# Side-chain replacements in a minibinder against ribonuclease P protein component 2

The target is ribonuclease P protein component 2 from *Pyrococcus horikoshii*.

Target sequence: MMRKLKTLPPTLRDKNRYIAFEIISDGDFTKDEVKELIWKSSLEVLGETGTAIVKPWLIKFDPNTKTGIVRCDREYVEYLRFALMLVSEFNGKRLIIRTLGVSGTIKRLKRKFLAKYGWK

Starting binder: QKKNLLDQFIDSFKKFIKLAKKNGGDTKRIKKMAKKRLKSMKELGKEIPKYFKDSDVEYEDDD

A model of the two together, with the target as the first chain:
Amino acid sequence: MMRKLKTLPPTLRDKNRYIAFEIISDGDFTKDEVKELIWKSSLEVLGETGTAIVKPWLIKFDPNTKTGIVRCDREYVEYLRFALMLVSEFNGKRLIIRTLGVSGTIKRLKRKFLAKYGWK
Amino acid sequence: QKKNLLDQFIDSFKKFIKLAKKNGGDTKRIKKMAKKRLKSMKELGKEIPKYFKDSDVEYEDDD
């Protein structure tokens, strides 16, 4: 058998991508607030159909550093990144959400982009 | 590769539009939202420069 038959084709691999992000704001946010603002932005920017395709999901948020991890479909990272940057205010608090990095695994994402914020 | 926050926004907008057009989507509403947000980010940078201080962005994808 050819060596290729031992390697899974790309279509059988994990279809997720993970975005490390930072919230720049004078205000503080809880994990629940961040989950809500991501969901609202996705619905407003992408619609219900687009949100169902992109599948945004907040994995973790550290309110002390205002950094977090959001998961989405690997083909639609740029849709979610843009939706995040469109968020300008939530609960009377101004903010900017910037991307720190993108990776196919949470492990590499933390090591490369979040370690300097104290993530393990 | 380091980019300020405005450059990062413009980059994400261009990539979004490219994907939306590839998929046959209407981009008119999104362009309007992006223009409004760009204006607000420029004003924020004038009013509260610390929102743009230390905005070094390392943007790497392992894949």
């Amino acid at each position: 058998m050819m060596r290729k038959l031992k390697t899974l084709p790309p279509t059988l691999r994990d279809k997720n991508r993970y975005i490390a992000f930072e919230i720049i704001s004078d205000g503080d946010f809880t994990k629940d607030e961040v989950k809500e603002l991501i969901w609202k932005s996705s619905l407003e920017v992408l619609g219900e159909t687009g949100t169902a395709i992109v599948k945004p999901w907040l994995i973790k948020f550290d309110p002390n550093t205002k950094t977090g991890i959001v998961r989405c479909d690997r083909e639609y990272v740029e849709y979610l990144r843009f939706a995040l940057m469109l968020v300008s205010e939530f609960n009377g608090k101004r903010l900017i959400i910037r991307t720190l990095g993108v990776s196919g695994t949470i492990k590499r994402l933390k090591r490369k982009f979040l370690a300097k914020y104290g993530w393990k | 590769q380091k980019k300020n926050l405005l450059d990062q926004f413009i980059d994400s907008f261009k990539k979004f539009i490219k994907l939306a057009k590839k998929n046959g989507g209407d981009t008119k509403r999104i362009k309007k939202m992006a223009k409004k947000r760009l204006k607000s980010m420029k004003e924020l940078g004038k009013e509260i420069p610390k929102y743009f201080k230390d905005s070094d962005v390392e943007y790497e994808d392992d894949d």

All structures and outcomes described here come from computation, not from experiment.

## Trial 1

The starting binder is the first template, the best design so far, and receives R29→K, V57→D and E60→D. R29 hydrogen-bonds to the backbone of target E44 and V45, V57 rests on target R98, and E60 contacts target V102 and F113.

The rank is essentially unchanged, and the template stays. K29 loses the hydrogen bonds, while D57 forms a salt bridge with target R81, and D60 with target R108 and K112. Gains and losses may cancel.

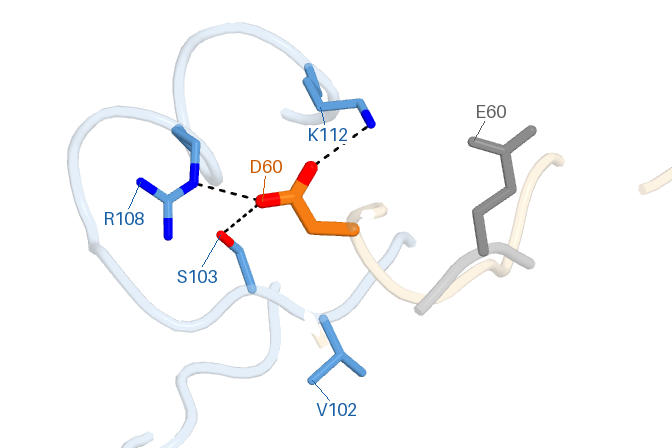
E60→D with the old binder overlaid on the new pose, showing the old side chain in gray, the new in orange, and target V102, S103, R108 and K112 in blue. Throughout, dashed lines are the polar contacts of just the one model drawn; some don't hold up in repeat predictions, and the text doesn't count them.

## Trial 2

The replacements are L5→M, K50→Y and Y51→S. L5 touches target I24, I96 and R98, K50 pairs with target D26, and Y51 covers target I24, S25, D26 and I96.

The variant ranks lower and is dropped. M5 shifts from target I24 to M85, and Y50 reaches target I24 and R98, but S51 makes no lasting contact. Losing the ring at 51 is a plausible cause, though not isolated.

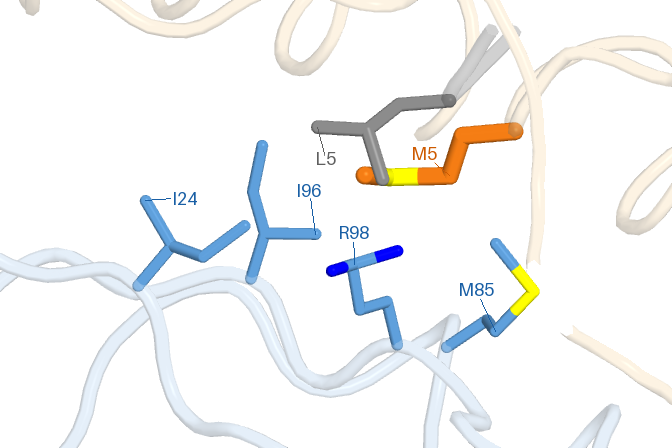
L5→M beside target I24, M85, I96 and R98.

## Trial 3

This trial combines R37→Q, E47→D and S55→Y. R37 hydrogen-bonds to the backbone of target M85, V87 and L95, E47 pairs with target R94, and S55 grazes target R98.

Predicted binding is about the same, so the template remains. Q37 retains the bonds to target M85 and V87, D47 preserves the salt bridge, and Y55 lies against target R98, perhaps offsetting the lost bond.

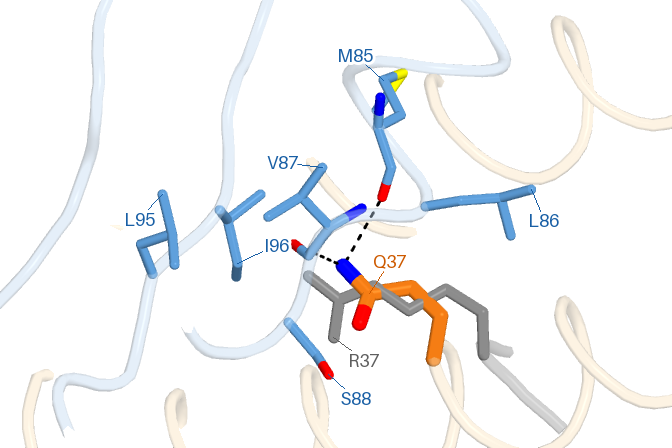
R37→Q beside target M85, V87 and L95.

## Trial 4

Next come Q8→I and G45→E. In the first helix, Q8 touches target M85 and bonds to the backbone of target T99; G45, in the second, has no stable contact.

The pair is predicted to improve binding and enters the template. I8 keeps only the contact with target M85, and E45 remains free. A hydrophobic neighbor may suit the methionine, or replacing glycine may steady the helix.

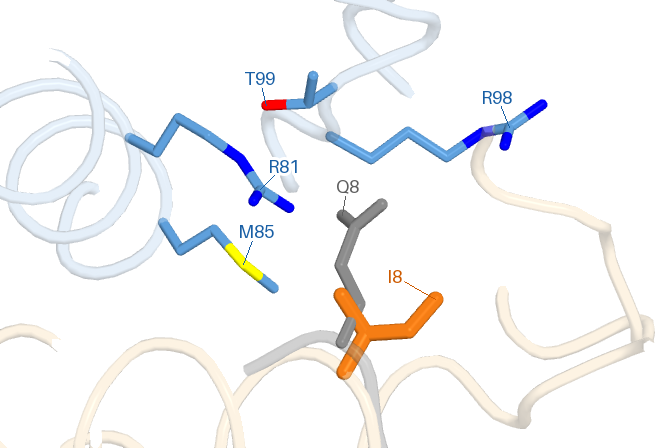
Q8→I beside target M85 and T99.

## Trial 5

The new template receives L44→I, E60→S and D61→Q. L44 touches target I96, while E60 and D61 form salt bridges with target K112 and R17, respectively.

Ranking slightly lower, this variant is discarded. I44 adds target R94, S60 retains a backbone bond to target V102, and Q61 bonds to target E78. The two lost salt bridges may account for the small decline.

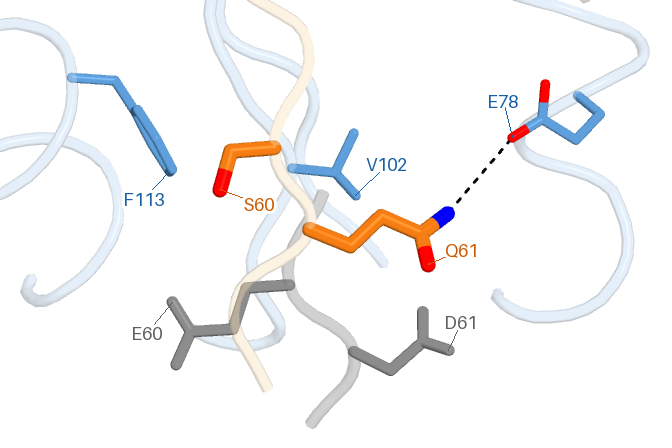
E60→S and D61→Q, overlaid on the new pose, with target E78, V102 and F113.

## Trial 6

E58→D and Y59→F alter the binder's tail. E58 touches target F113, and Y59 meets target V102 and hydrogen-bonds to target E78.

The rank barely moves, and neither is retained. D58 only grazes target L100, while F59 spreads over target R81, T99, G101 and V102. Broader packing may balance the missing hydrogen bond.

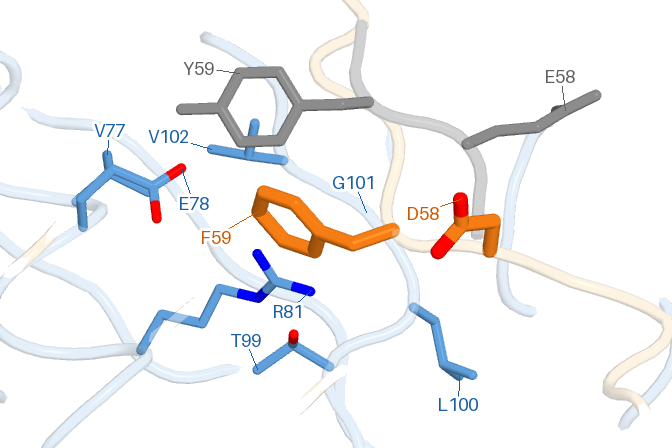
Y59→F and E58→D, overlaid on the new pose, with target E78, R81, L100 and V102.

## Trial 7

E58→D is now paired with D61→Q, changing the residues that contact target F113 and R17.

This combination ranks higher and becomes the template. D58 has no steady partner, Q61 lies against target V102, and binder D62 gains hydrogen bonds to target V102 and S103. The tail may settle more favorably. Both replacements appear in earlier variants that bring no gain, so context seems to matter.

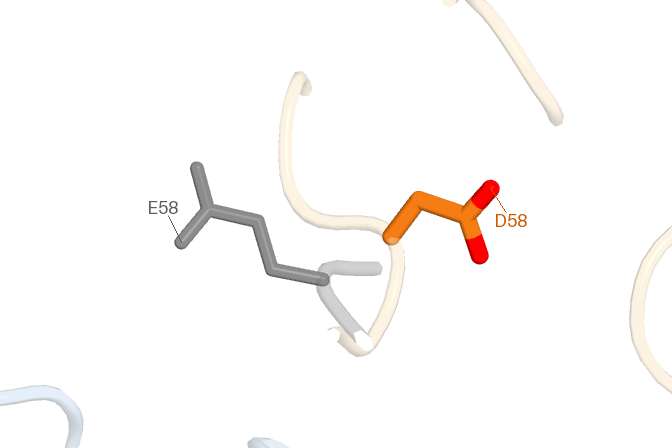
E58→D, overlaid on the new pose, with no target residue near enough to draw.

## Trial 8

The replacements are L44→I, I48→H and Y51→W. L44 now touches target R94 and I96, and I48 grazes target D26 and R94. Y51 covers target I24, S25 and D26, hydrogen-bonding to the last.

Binding is predicted to improve, and all three are carried forward. W51 covers the same patch without hydrogen bonds, I44 retains target R94, and H48 stays marginal. The larger ring may fit better, although a new salt bridge from binder D63 to target R108 could also contribute.

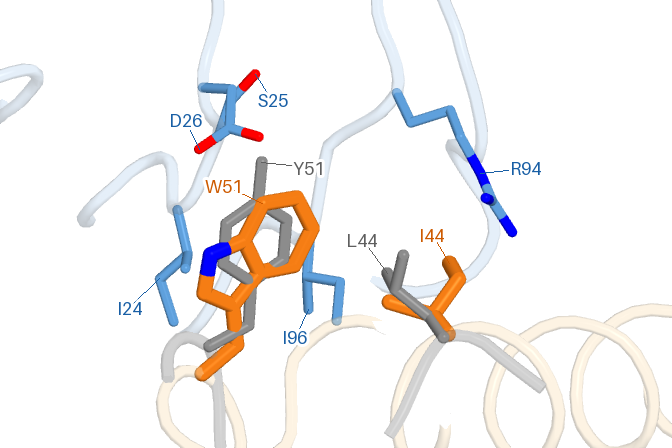
Y51→W and L44→I beside target I24, S25, D26, R94 and I96.

## Trial 9

F9→L accompanies I44→W. F9 sits on the hydrophobic patch of target F82, M85 and L86, and I44 leans on target R94.

The variant ranks level with the template, which stays. L9 reaches only target M85, whereas W44 spans target S88, R94, L95 and I96. Packing gained at one site may compensate for that lost at the other.

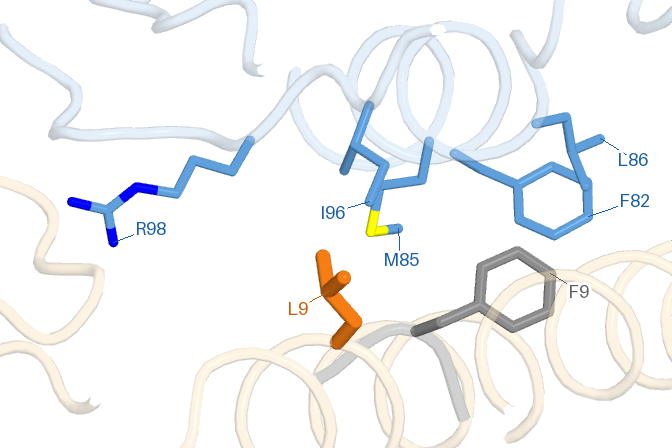
F9→L beside target F82, M85 and L86.

## Trial 10

This trial makes N23→H, S55→V and Y59→F. N23 hydrogen-bonds to target Y79, and S55 lacks a stable partner. Y59 bonds to target E78 and touches target R81, T99, G101 and V102.

A slightly higher rank makes this the template. H23 keeps the bond and adds target Y76, V55 meets target R98, and F59 retains only target R81 and G101. The added packing at 23 and 55 may explain the modest gain.

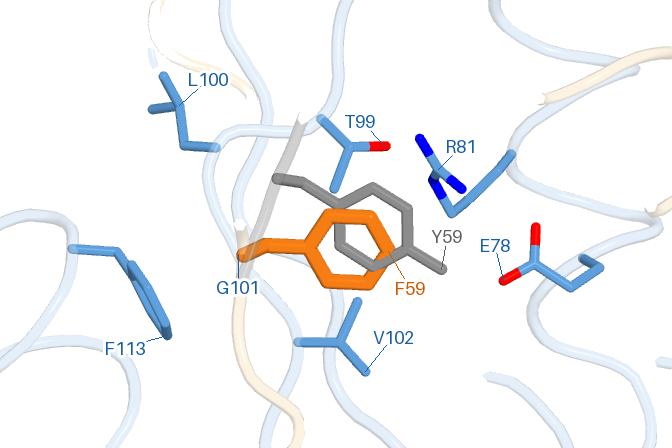
Y59→F beside target E78, R81, T99 and G101.

## Trial 11

S12→A and D56→E change two lightly engaged residues. S12 skims target R81, F82 and M85, and D56 skims target R98 and K116.

With predicted binding about equal, the template is unchanged. A12 still makes little contact, and E56 bonds through its backbone to target R98. Neither side chain appears to contribute much.

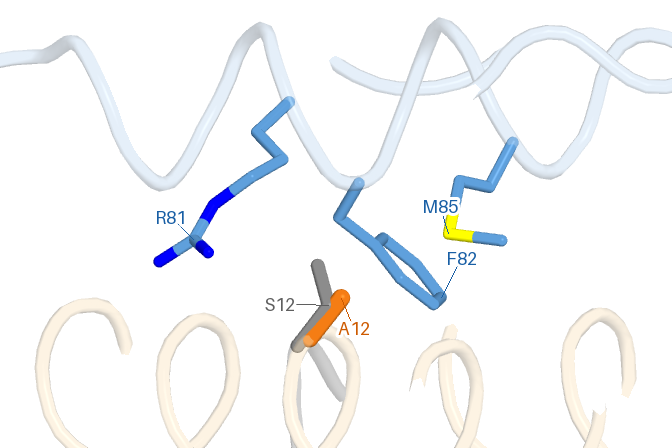
S12→A beside target R81, F82 and M85.

## Trial 12

S12→A returns with K53→E. S12 lightly touches the same patch, while K53 has no persistent contact.

Again the rank holds steady, and the pair is set aside. A12 now rests against target R81 and F82, and E53 stays free. The charge reversal probably matters little because it lies outside the interface.

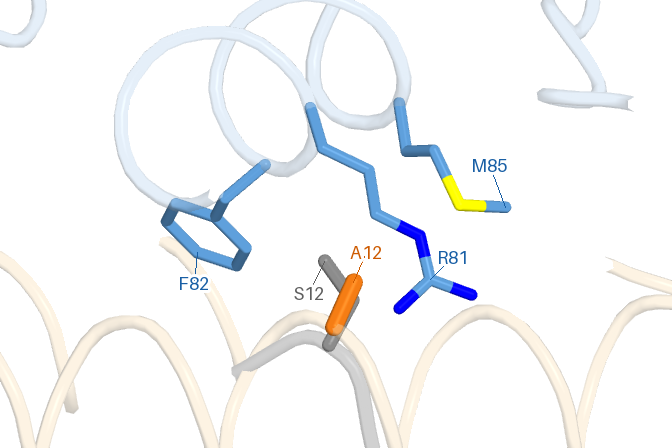
S12→A in this variant, with target R81, F82 and M85.

## Trial 13

The template receives F9→V, F59→M and E60→I. F9 contacts target F82, M85 and L86, F59 lies on target R81 and G101, and E60 grazes target V102 and F113.

The set is predicted to impair binding severely and is rejected. V9 retains only target M85, M59 trades its packing for a backbone bond to target V102, and I60 touches that same valine. Removing two rings may be responsible. Leucine at 9 loses the same contacts in trial 9 without a net penalty, but it is larger than valine and accompanied by W44.

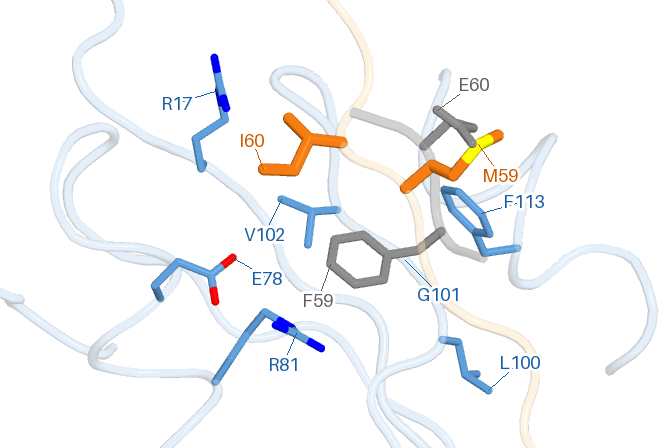
F59→M and E60→I beside target R81, G101, V102 and F113.

## Trial 14

K15→G is combined with K53→E. K15 touches target E78 but lies near the like-charged target R81; K53 has no steady partner.

No clear change in rank follows, and the template stands. G15 scarcely reaches target E78, and E53 remains unengaged. Relief of repulsion may offset the lost packing and glycine's cost to the helix.

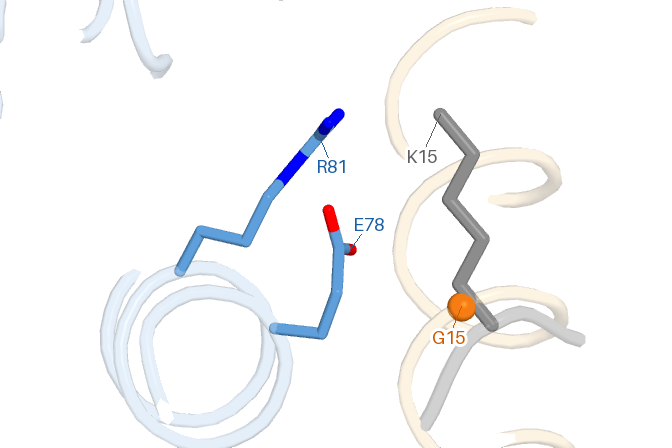
K15→G beside target E78 and R81.

## The resulting design and what the target favors

The best design is that of trial 10, which ranks far higher than the start and has a confidently predicted interface. It carries Q8→I, N23→H, L44→I, G45→E, I48→H, Y51→W, S55→V, E58→D, Y59→F and D61→Q.

Final binder: QKKNLLDIFIDSFKKFIKLAKKHGGDTKRIKKMAKKRLKSMKEIEKEHPKWFKDVDVDFEQDD

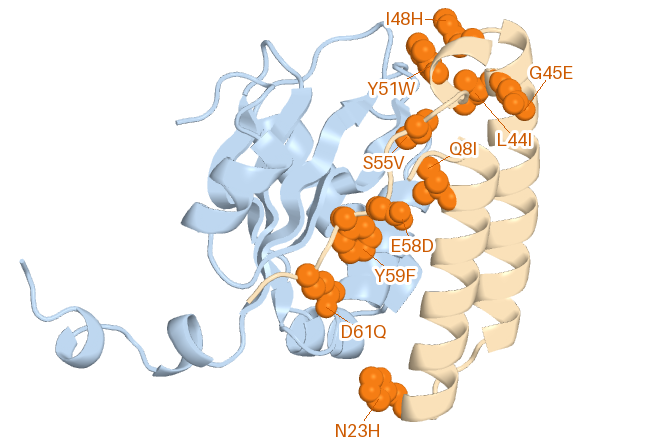
The final complex, with the target pale blue, the binder pale orange and the replaced side chains as orange spheres.

The predictions favor a hydrophobic helical face, with binder I8, F9, F13, F16, I30 and M33 covering target V45, Y79, F82, M85 and L86. Around it, binder R29 and R37 donate hydrogen bonds to the target backbone, H23 bonds to target Y79, and an acid at 47 pairs with target R94. Several of these positions are never varied, so their roles rest on modelled contacts alone.

Beyond the helices, the favored design places a large aromatic residue at 51 against target I24 to D26, a nonpolar one at 55 against target R98, and a ring at 59 against target R81. Although no replacement is tested alone, the predictions argue against a small polar residue at 51 and against removing the rings at 9 and 59 together.